# Editing a nanobody against a Xanthomonas tail assembly chaperone

The starting design is a nanobody set against the helices and a strand of its target, a tail assembly chaperone from Xanthomonas. All complexes here are computed models, and all binding outcomes are predicted rather than measured.

Target sequence: MSIKRGQAPKKIAAPLKFAGVAEKFQLDVVFINRKPSEVDALIAEGKSVSEVILFLLDSWDTDYPLSVEGINELEDDHMGVCQGIIQGYYRARRVDLEKN

Starting nanobody: QVQLQESGGGLVQAGGSLRLSCAASGSISSDDTMGWYRQAPGKLRELVAAIISERLIDYADSVKGRFTISRDNAKNTVYLQMNSLKAEDTAVYYCNAGVSSGDVIENYWGQGTQVTVSS

Predicted complex (target, then binder):
Amino acid sequence: MSIKRGQAPKKIAAPLKFAGVAEKFQLDVVFINRKPSEVDALIAEGKSVSEVILFLLDSWDTDYPLSVEGINELEDDHMGVCQGIIQGYYRARRVDLEKN
Amino acid sequence: QVQLQESGGGLVQAGGSLRLSCAASGSISSDDTMGWYRQAPGKLRELVAAIISERLIDYADSVKGRFTISRDNAKNTVYLQMNSLKAEDTAVYYCNAGVSSGDVIENYWGQGTQVTVSS
């Protein structure tokens, strides 16, 4: 089946699983499939990681508010989770050459 | 199964420079995240800089323009070049990695290296 323009998913559901020394947890998110140039523009404007995450998330399954403040609180409680969310976004978008 | 070892900390005069290194052992790839956090006495640990999946470089506002993060994927090593150091930069600096193992992102920390900036 040939790929055609307009077939890219607009939203990407991703179960993000995290593991550290003291804890393991899962954060189920729905990403908005933003263009790389849109993300790069936010970074060039000096936006924080929390602002970038808010730009990328449609929803998530936690009672932390989906806002810069809630994302910062989640990071304060689970250090490294913000980088992990961004890492999960690029992992979810990535297309790999299929192996046998 | 990833181990992180920091080096390069020490005592430096205000306005001076230091370069921190963090070598990762074990299975780590260029798609994984590496970075630096710091913790000053009486304060919470805070992000300093990270290279996220070789896609994004994030800096804390307080270090932008003075610190530069870089990564040598062949050596699995991340560096933090710290210029124009201030007393407020005094802290223990921790290497951090977010490593994908299957569908899990595993979070690893180094032991920390002390940076002390004297006036």
């Amino acid at each position: 089946m040939s790929i055609k323009r307009g077939q890219a998913p607009k939203k990407i559901a991703a179960p993000l699983k995290f593991a550290g020394v003291a804890e393991k947890f899962q954060l189920d998110v729905v990403f908005i499939n933003r263009k790389p140039s849109e993300v790069d523009a936010l970074i060039a404007e000096g936006k924080s990681v929390s602002e970038v995450i808010l730009f990328l998330l449609d929803s998530w399954d936690t009672d932390y508010p989906l806002s810069v403040e809630g994302i910062n609180e989640l990071e304060d409680d689970h250090m490294g989770v913000c980088q992990g969310i961004i890492q999960g976004y690029y992992r979810a978008r990535r297309v790999d050459l299929e192996k046998n | 199964q990833v181990q992180l070892q920091e080096s390069g900390g020490g005592l430096v005069q205000a306005g001076g420079s230091l370069r921190l290194s963090c070598a990762a052992s074990g299975s780590i790839s260029s798609d994984d995240t590496m970075g630096w956090y710091r913790q000053a006495p009486g304060k919470l640990r805070e992000l300093v800089a990270a290279i996220i999946s070789e896609r994004l470089i994030d800096y804390a506002d307080s270090v932008k323009g003075r610190f530069t993060i870089s990564r040598d994927n062949a050596k699995n090593t991340v560096y933090l070049q710290m210029n124009s150091l201030k007393a407020e930069d005094t802290a223990v600096y921790y290497c951090n990695a977010g490593v994908s193992s299957g569908d899990v992102i595993e979070n690893y920390w180094g032991q920390g290296t002390q940076v002390t900036v004297s006036s």

The binder's CDR3 loop runs along the target strand, with I105 and N107 forming backbone hydrogen bonds to target K17 and A19. CDR1 reaches target Q83, Q87 and R94, while CDR2 faces the helical surface around target I43, V49, I86 and Y90. Binder framework residues Y37, R45 and W109 gather around target M79.

Each trial edits the current lead, the best binder so far.

## Trial 1: S100I and D103R

Binder S100 hydrogen-bonds to target Q87, and binder D103 forms a salt bridge with target K17. With both replaced, predicted affinity is about the same, and the starting design remains the current lead.

I100 lies against target Q87 and R91, while R103 touches target P15 and bonds to the K17 backbone. These contacts may offset the polar ones lost.

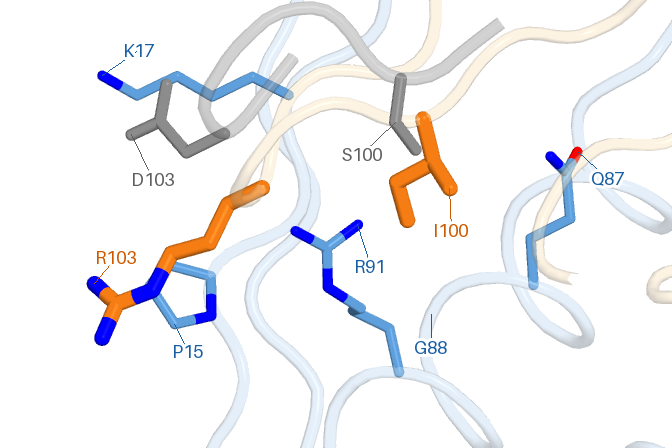
S100I and D103R, with old side chains in gray, new ones in orange, and target P15, K17, Q87 and R91 in blue. Here and below, any dashes link polar atoms that lie close in one sampled model; only those that persist from model to model count as bonds in the text.

## Trial 2: D31L and S53M

Binder D31 pairs with the charge of target R94, and binder S53 only grazes target Q87. The edits are predicted to impair binding and are dropped.

L31 finds no lasting partner. M53 meets target Q87 and Y90, but binder G98 and I105 lose their contacts with Q87. Either the missing salt bridge or the disturbance around Q87 could be responsible.

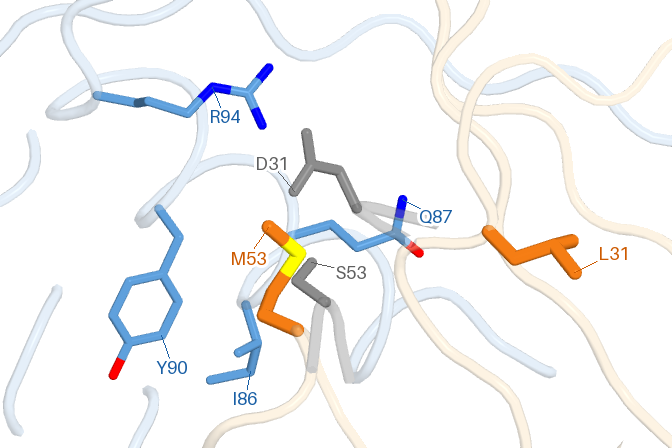
D31L and S53M near target I86, Q87, Y90 and R94.

## Trial 3: I52T and G102Y

Binder I52 rests on target Q83 and I86, while binder G102 just reaches target R91. The modelled interaction gets far weaker, so neither edit is kept.

The binder cannot be placed reliably, leaving no new contacts to examine. Threonine offers less nonpolar surface than isoleucine, and replacing glycine can restrict a loop, but both explanations are conjecture.

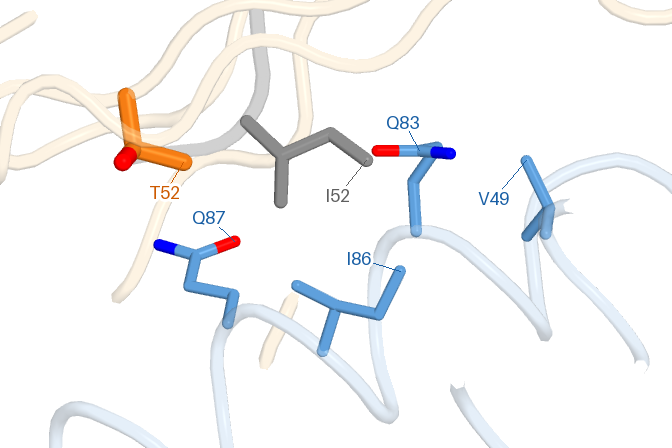
I52T near target V49, Q83, I86 and Q87.

## Trial 4: R55M

In CDR2, R55 forms a salt bridge with target D40 and leans on target Y90. Predicted affinity holds roughly steady with methionine, and the current lead stands.

M55 keeps the Y90 contact without the charge pair. The salt bridge may contribute little, as is common where water competes for charged groups.

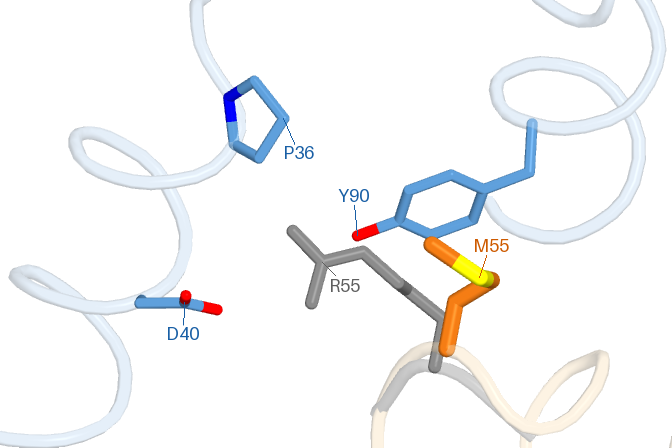
R55M near target P36, D40 and Y90.

## Trial 5: D58F

Also in CDR2, D58 touches target V49. Phenylalanine is predicted to improve binding, and this variant becomes the current lead.

The ring contacts target I43, S48, V49, V52 and I86. Binder L56 gives up its I43 contact, and binder K64 gains a hydrogen bond to the backbone of target G46. This largely hydrophobic patch probably suits an aromatic ring better than a carboxylate, which is costly to remove from water.

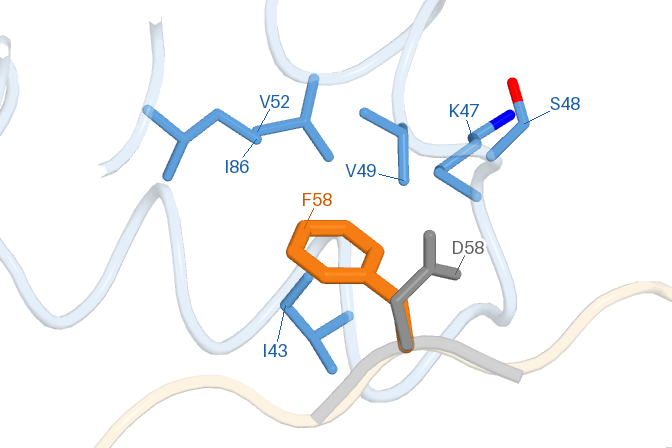
D58F near target I43, S48, V49, V52 and I86.

## Trial 6: V104P

In CDR3, V104 lies along target K17, F18 and A19. Predicted affinity falls with proline, so valine stays.

P104 touches the same residues, but neighbouring binder D103 loses its salt bridge to target K17 and its backbone hydrogen bond to target R91. Proline's constrained backbone may fit poorly in a segment that pairs with a strand.

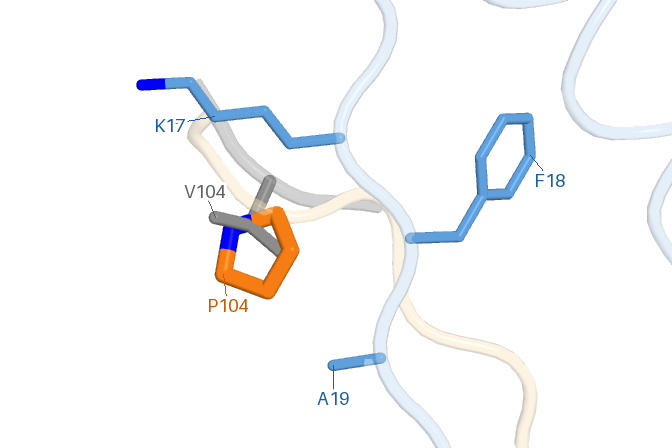
V104P beside target K17, F18 and A19.

## Trial 7: G98I

G98 in CDR3 has no side chain and bonds to target Q87 through its backbone. With isoleucine the modelled interaction gets stronger, and G98I joins D58F in the current lead.

I98 keeps that bond and adds contact with target G80 and Q87. Binder D32 and T33 gain hydrogen bonds to Q87, although some contacts elsewhere lapse. The side chain likely fills space that glycine leaves empty.

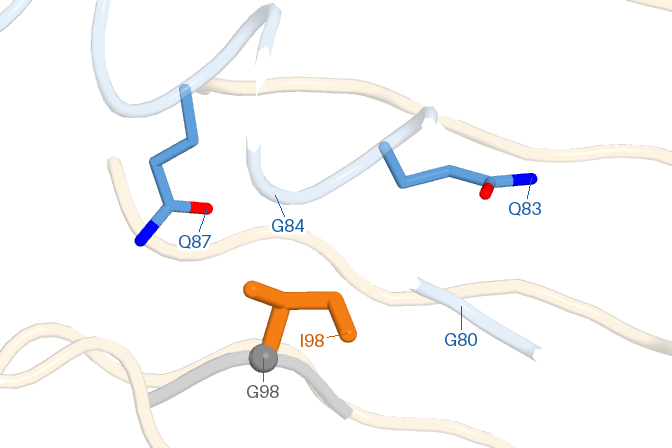
G98I near target G80, Q83, G84 and Q87.

## Trial 8: S53G

S53 in CDR2 makes only glancing contact with target Q87 and Y90. Removing its side chain leaves predicted affinity essentially unchanged, and the edit is not adopted.

G53 has no persistent target contact, which suggests that serine contributes little here.

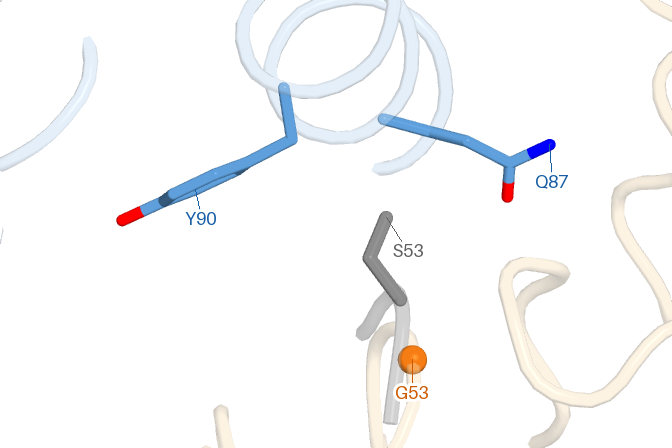
S53G near target Q87 and Y90.

## Trial 9: L56A and I105F

In the current lead, binder L56 touches target V39, I43 and Y90, and binder I105 touches target L16, F18 and G84. Together the edits are expected to enhance affinity, and both are carried forward.

A56 retains only Y90. F105 preserves the backbone pairing and spans from target L16 and F18 on the strand to Q87, G88 and R91 on the helix. The larger ring plausibly fits between these elements better, but this trial cannot separate its effect from that of L56A.

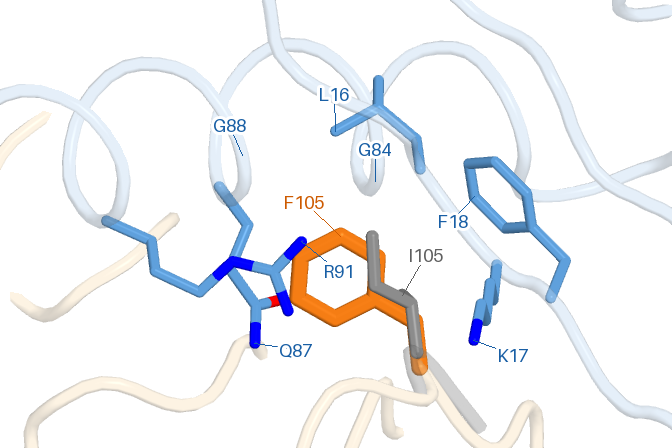
I105F near target L16, F18, Q87, G88 and R91.

## Trial 10: D31F

In CDR1, D31 has its salt bridge to target R94 and now a backbone hydrogen bond to target Q87. The modelled interaction is about as strong with phenylalanine, so aspartate stays.

F31 rests against R94. That contact may substitute for the charge pair, or the position may simply matter little.

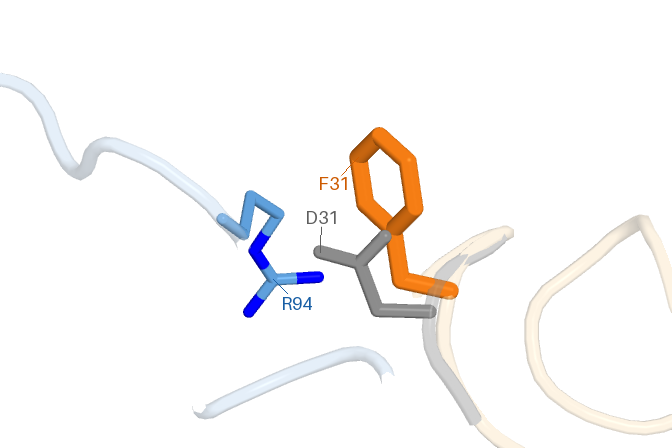
D31F beside target R94.

## Trial 11: I98L and F105H

Binder I98 covers target G80, Q83, G84 and Q87, while binder F105 bridges strand and helix. Predicted affinity decreases sharply, and the current lead is retained.

L98 no longer lies against G80 or Q87, though its backbone bond survives. H105 keeps the strand pairing and hydrogen-bonds to target Q87, but loses target L16, G88 and R91. Altered branching and a smaller, more polar ring may both loosen the fit; their shares are unknown.

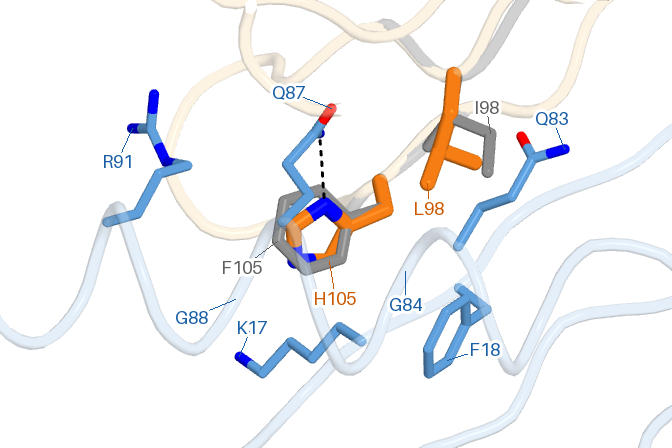
I98L and F105H near target F18, Q83, G84, Q87 and R91.

## Trial 12: F58D and F105I

These edits restore two starting residues. Binder F58 occupies the patch around target V49, and binder F105 reaches from target F18 to R91. The reversal is expected to reduce affinity greatly, and both rings stay.

D58 touches only V49, while I105 holds the strand but trades target Q87, G88 and R91 for G84. Binder Y37 also loses hydrogen bonds to target G80 and Q83. Trial 5 suggests that position 58 explains at least part of the loss.

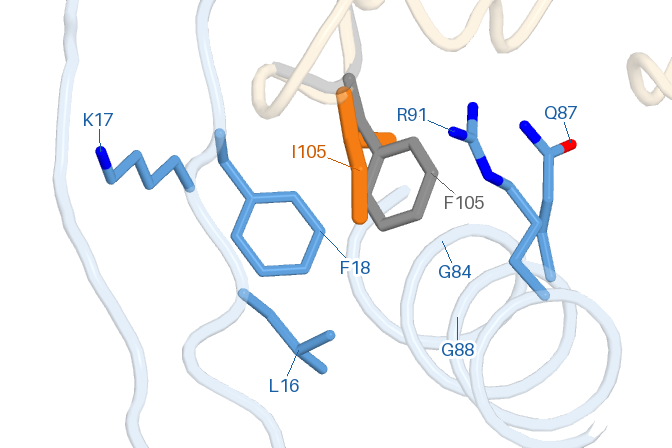
F105I near target L16, F18, G84, Q87 and R91.

## Trial 13: A50Q and S53A

In CDR2, A50 brushes target Q83, and S53 now sits against target Y90. The modelled interaction gets weaker, and the pair is discarded.

A53 keeps the Y90 contact. Q50 hydrogen-bonds to Q83, but binder Y37 loses its bonds to target E75 and G80 and its close fit against Q83. Since position 53 tolerates glycine in trial 8, crowding by glutamine seems the likelier cause. A new hydrogen bond can cost more than it supplies.

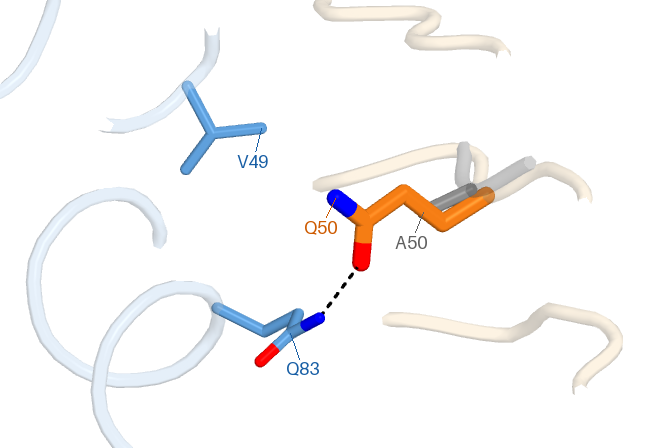
A50Q near target V49 and Q83.

## Trial 14: I57V

I57 in CDR2 has only marginal contact with target I43. Shortening it has no clear effect on predicted binding, and the current lead stands.

V57 is just as peripheral, so the missing methyl group probably does little at the interface.

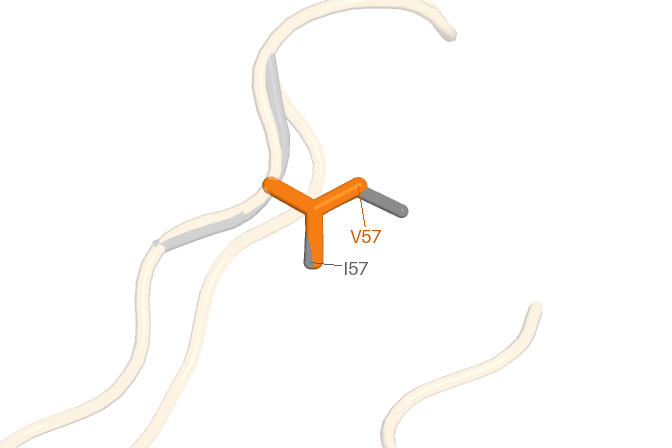
I57V, with no target residue close enough to be drawn.

## Trial 15: S53Y and G102R

Binder S53 touches target Y90, and binder G102 skims target R91. Predicted affinity falls, and neither edit is adopted.

Y53 still meets Y90, while R102 finds no stable partner. Binder I98 and S100 lose contacts with target Q87. This echoes trial 2, so bulk at 53 may disturb that region. However, trial 3 also replaces G102, and lost loop flexibility remains a possible cause.

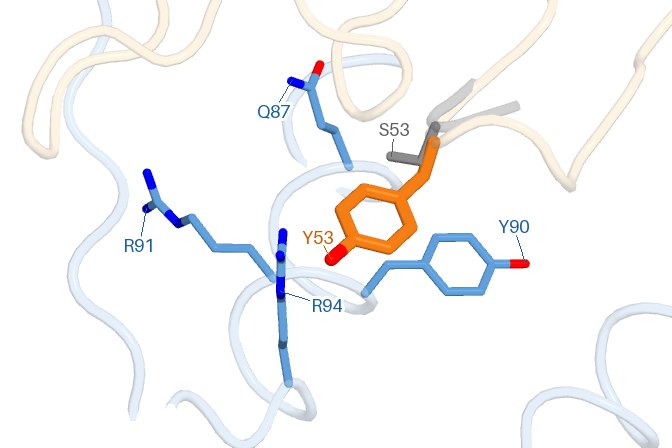
S53Y near target Q87, Y90, R91 and R94.

## Trial 16: A56G

The methyl group of binder A56 lies near target Y90. Without it, predicted affinity hardly moves, and alanine is retained.

G56 makes only faint contact with target I43 and Y90, suggesting that the current lead depends little on this side chain.

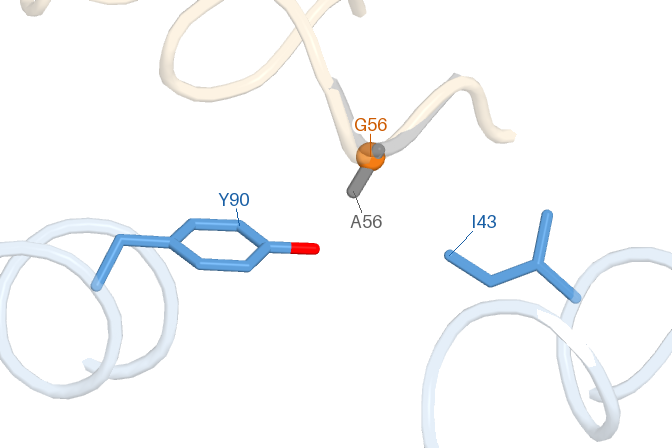
A56G near target I43 and Y90.

## Trial 17: D31T

Binder D31 engages target R94 by charge and target Q87 through a backbone bond. Threonine is predicted to bind about equally well, leaving the current lead unchanged.

T31 scarcely reaches either residue. Together with trial 10, this suggests that the salt bridge is dispensable and makes S53M the likelier source of the loss in trial 2.

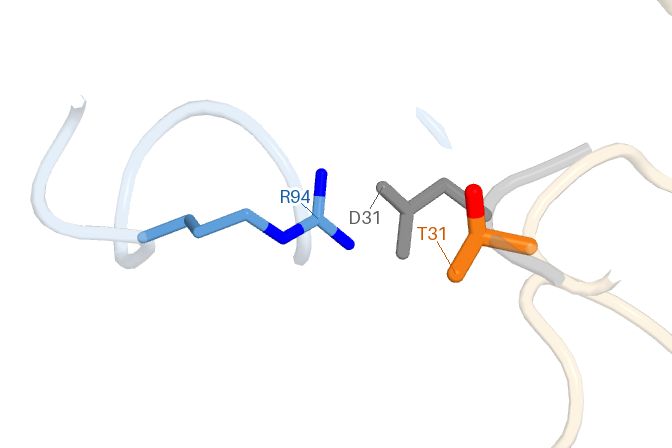
D31T beside target R94.

## The final design

The best design overall comes from trial 9 and carries L56A, D58F, G98I and I105F. Its modelled interaction is far stronger than that of the starting design, and its interface is predicted with confidence.

Final nanobody: QVQLQESGGGLVQAGGSLRLSCAASGSISSDDTMGWYRQAPGKLRELVAAIISERAIFYADSVKGRFTISRDNAKNTVYLQMNSLKAEDTAVYYCNAIVSSGDVFENYWGQGTQVTVSS

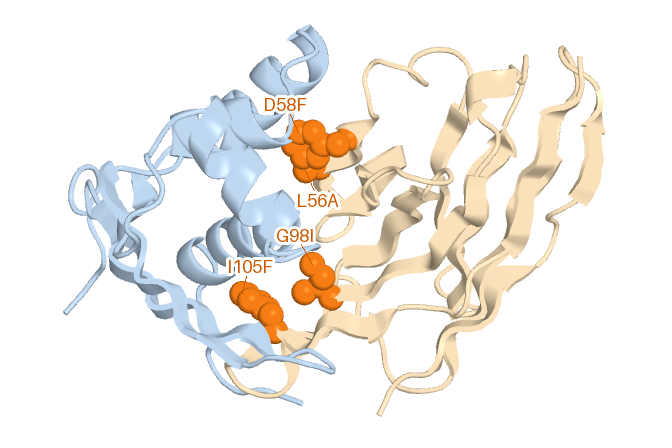
The whole final complex, with the target in pale blue, the binder in pale orange, and side chains that differ from the start as orange spheres.

## What this target wants from a binder

The predictions favor well-fitted hydrophobic side chains. The clearest cases, each tested alone, are phenylalanine at binder position 58, against target I43, V49, V52 and I86, and isoleucine at 98, against the stretch from target G80 to Q87. They also favor phenylalanine at 105, between strand and helix, with a small residue at 56, although position 105 is never edited alone.

The favored models keep CDR3's backbone pairing with target K17 and A19, binder I52 against the helix, the hydrogen bonds to target Q87, and the framework contacts around target M79. The salt bridges from binder positions 31 and 55 appear optional.

The predictions argue against aspartate at 58 and proline at 104. With less certainty, because the edits come in pairs, they also disfavor bulky residues at 50 and 53, threonine at 52, leucine at 98, histidine at 105, and large replacements for G102.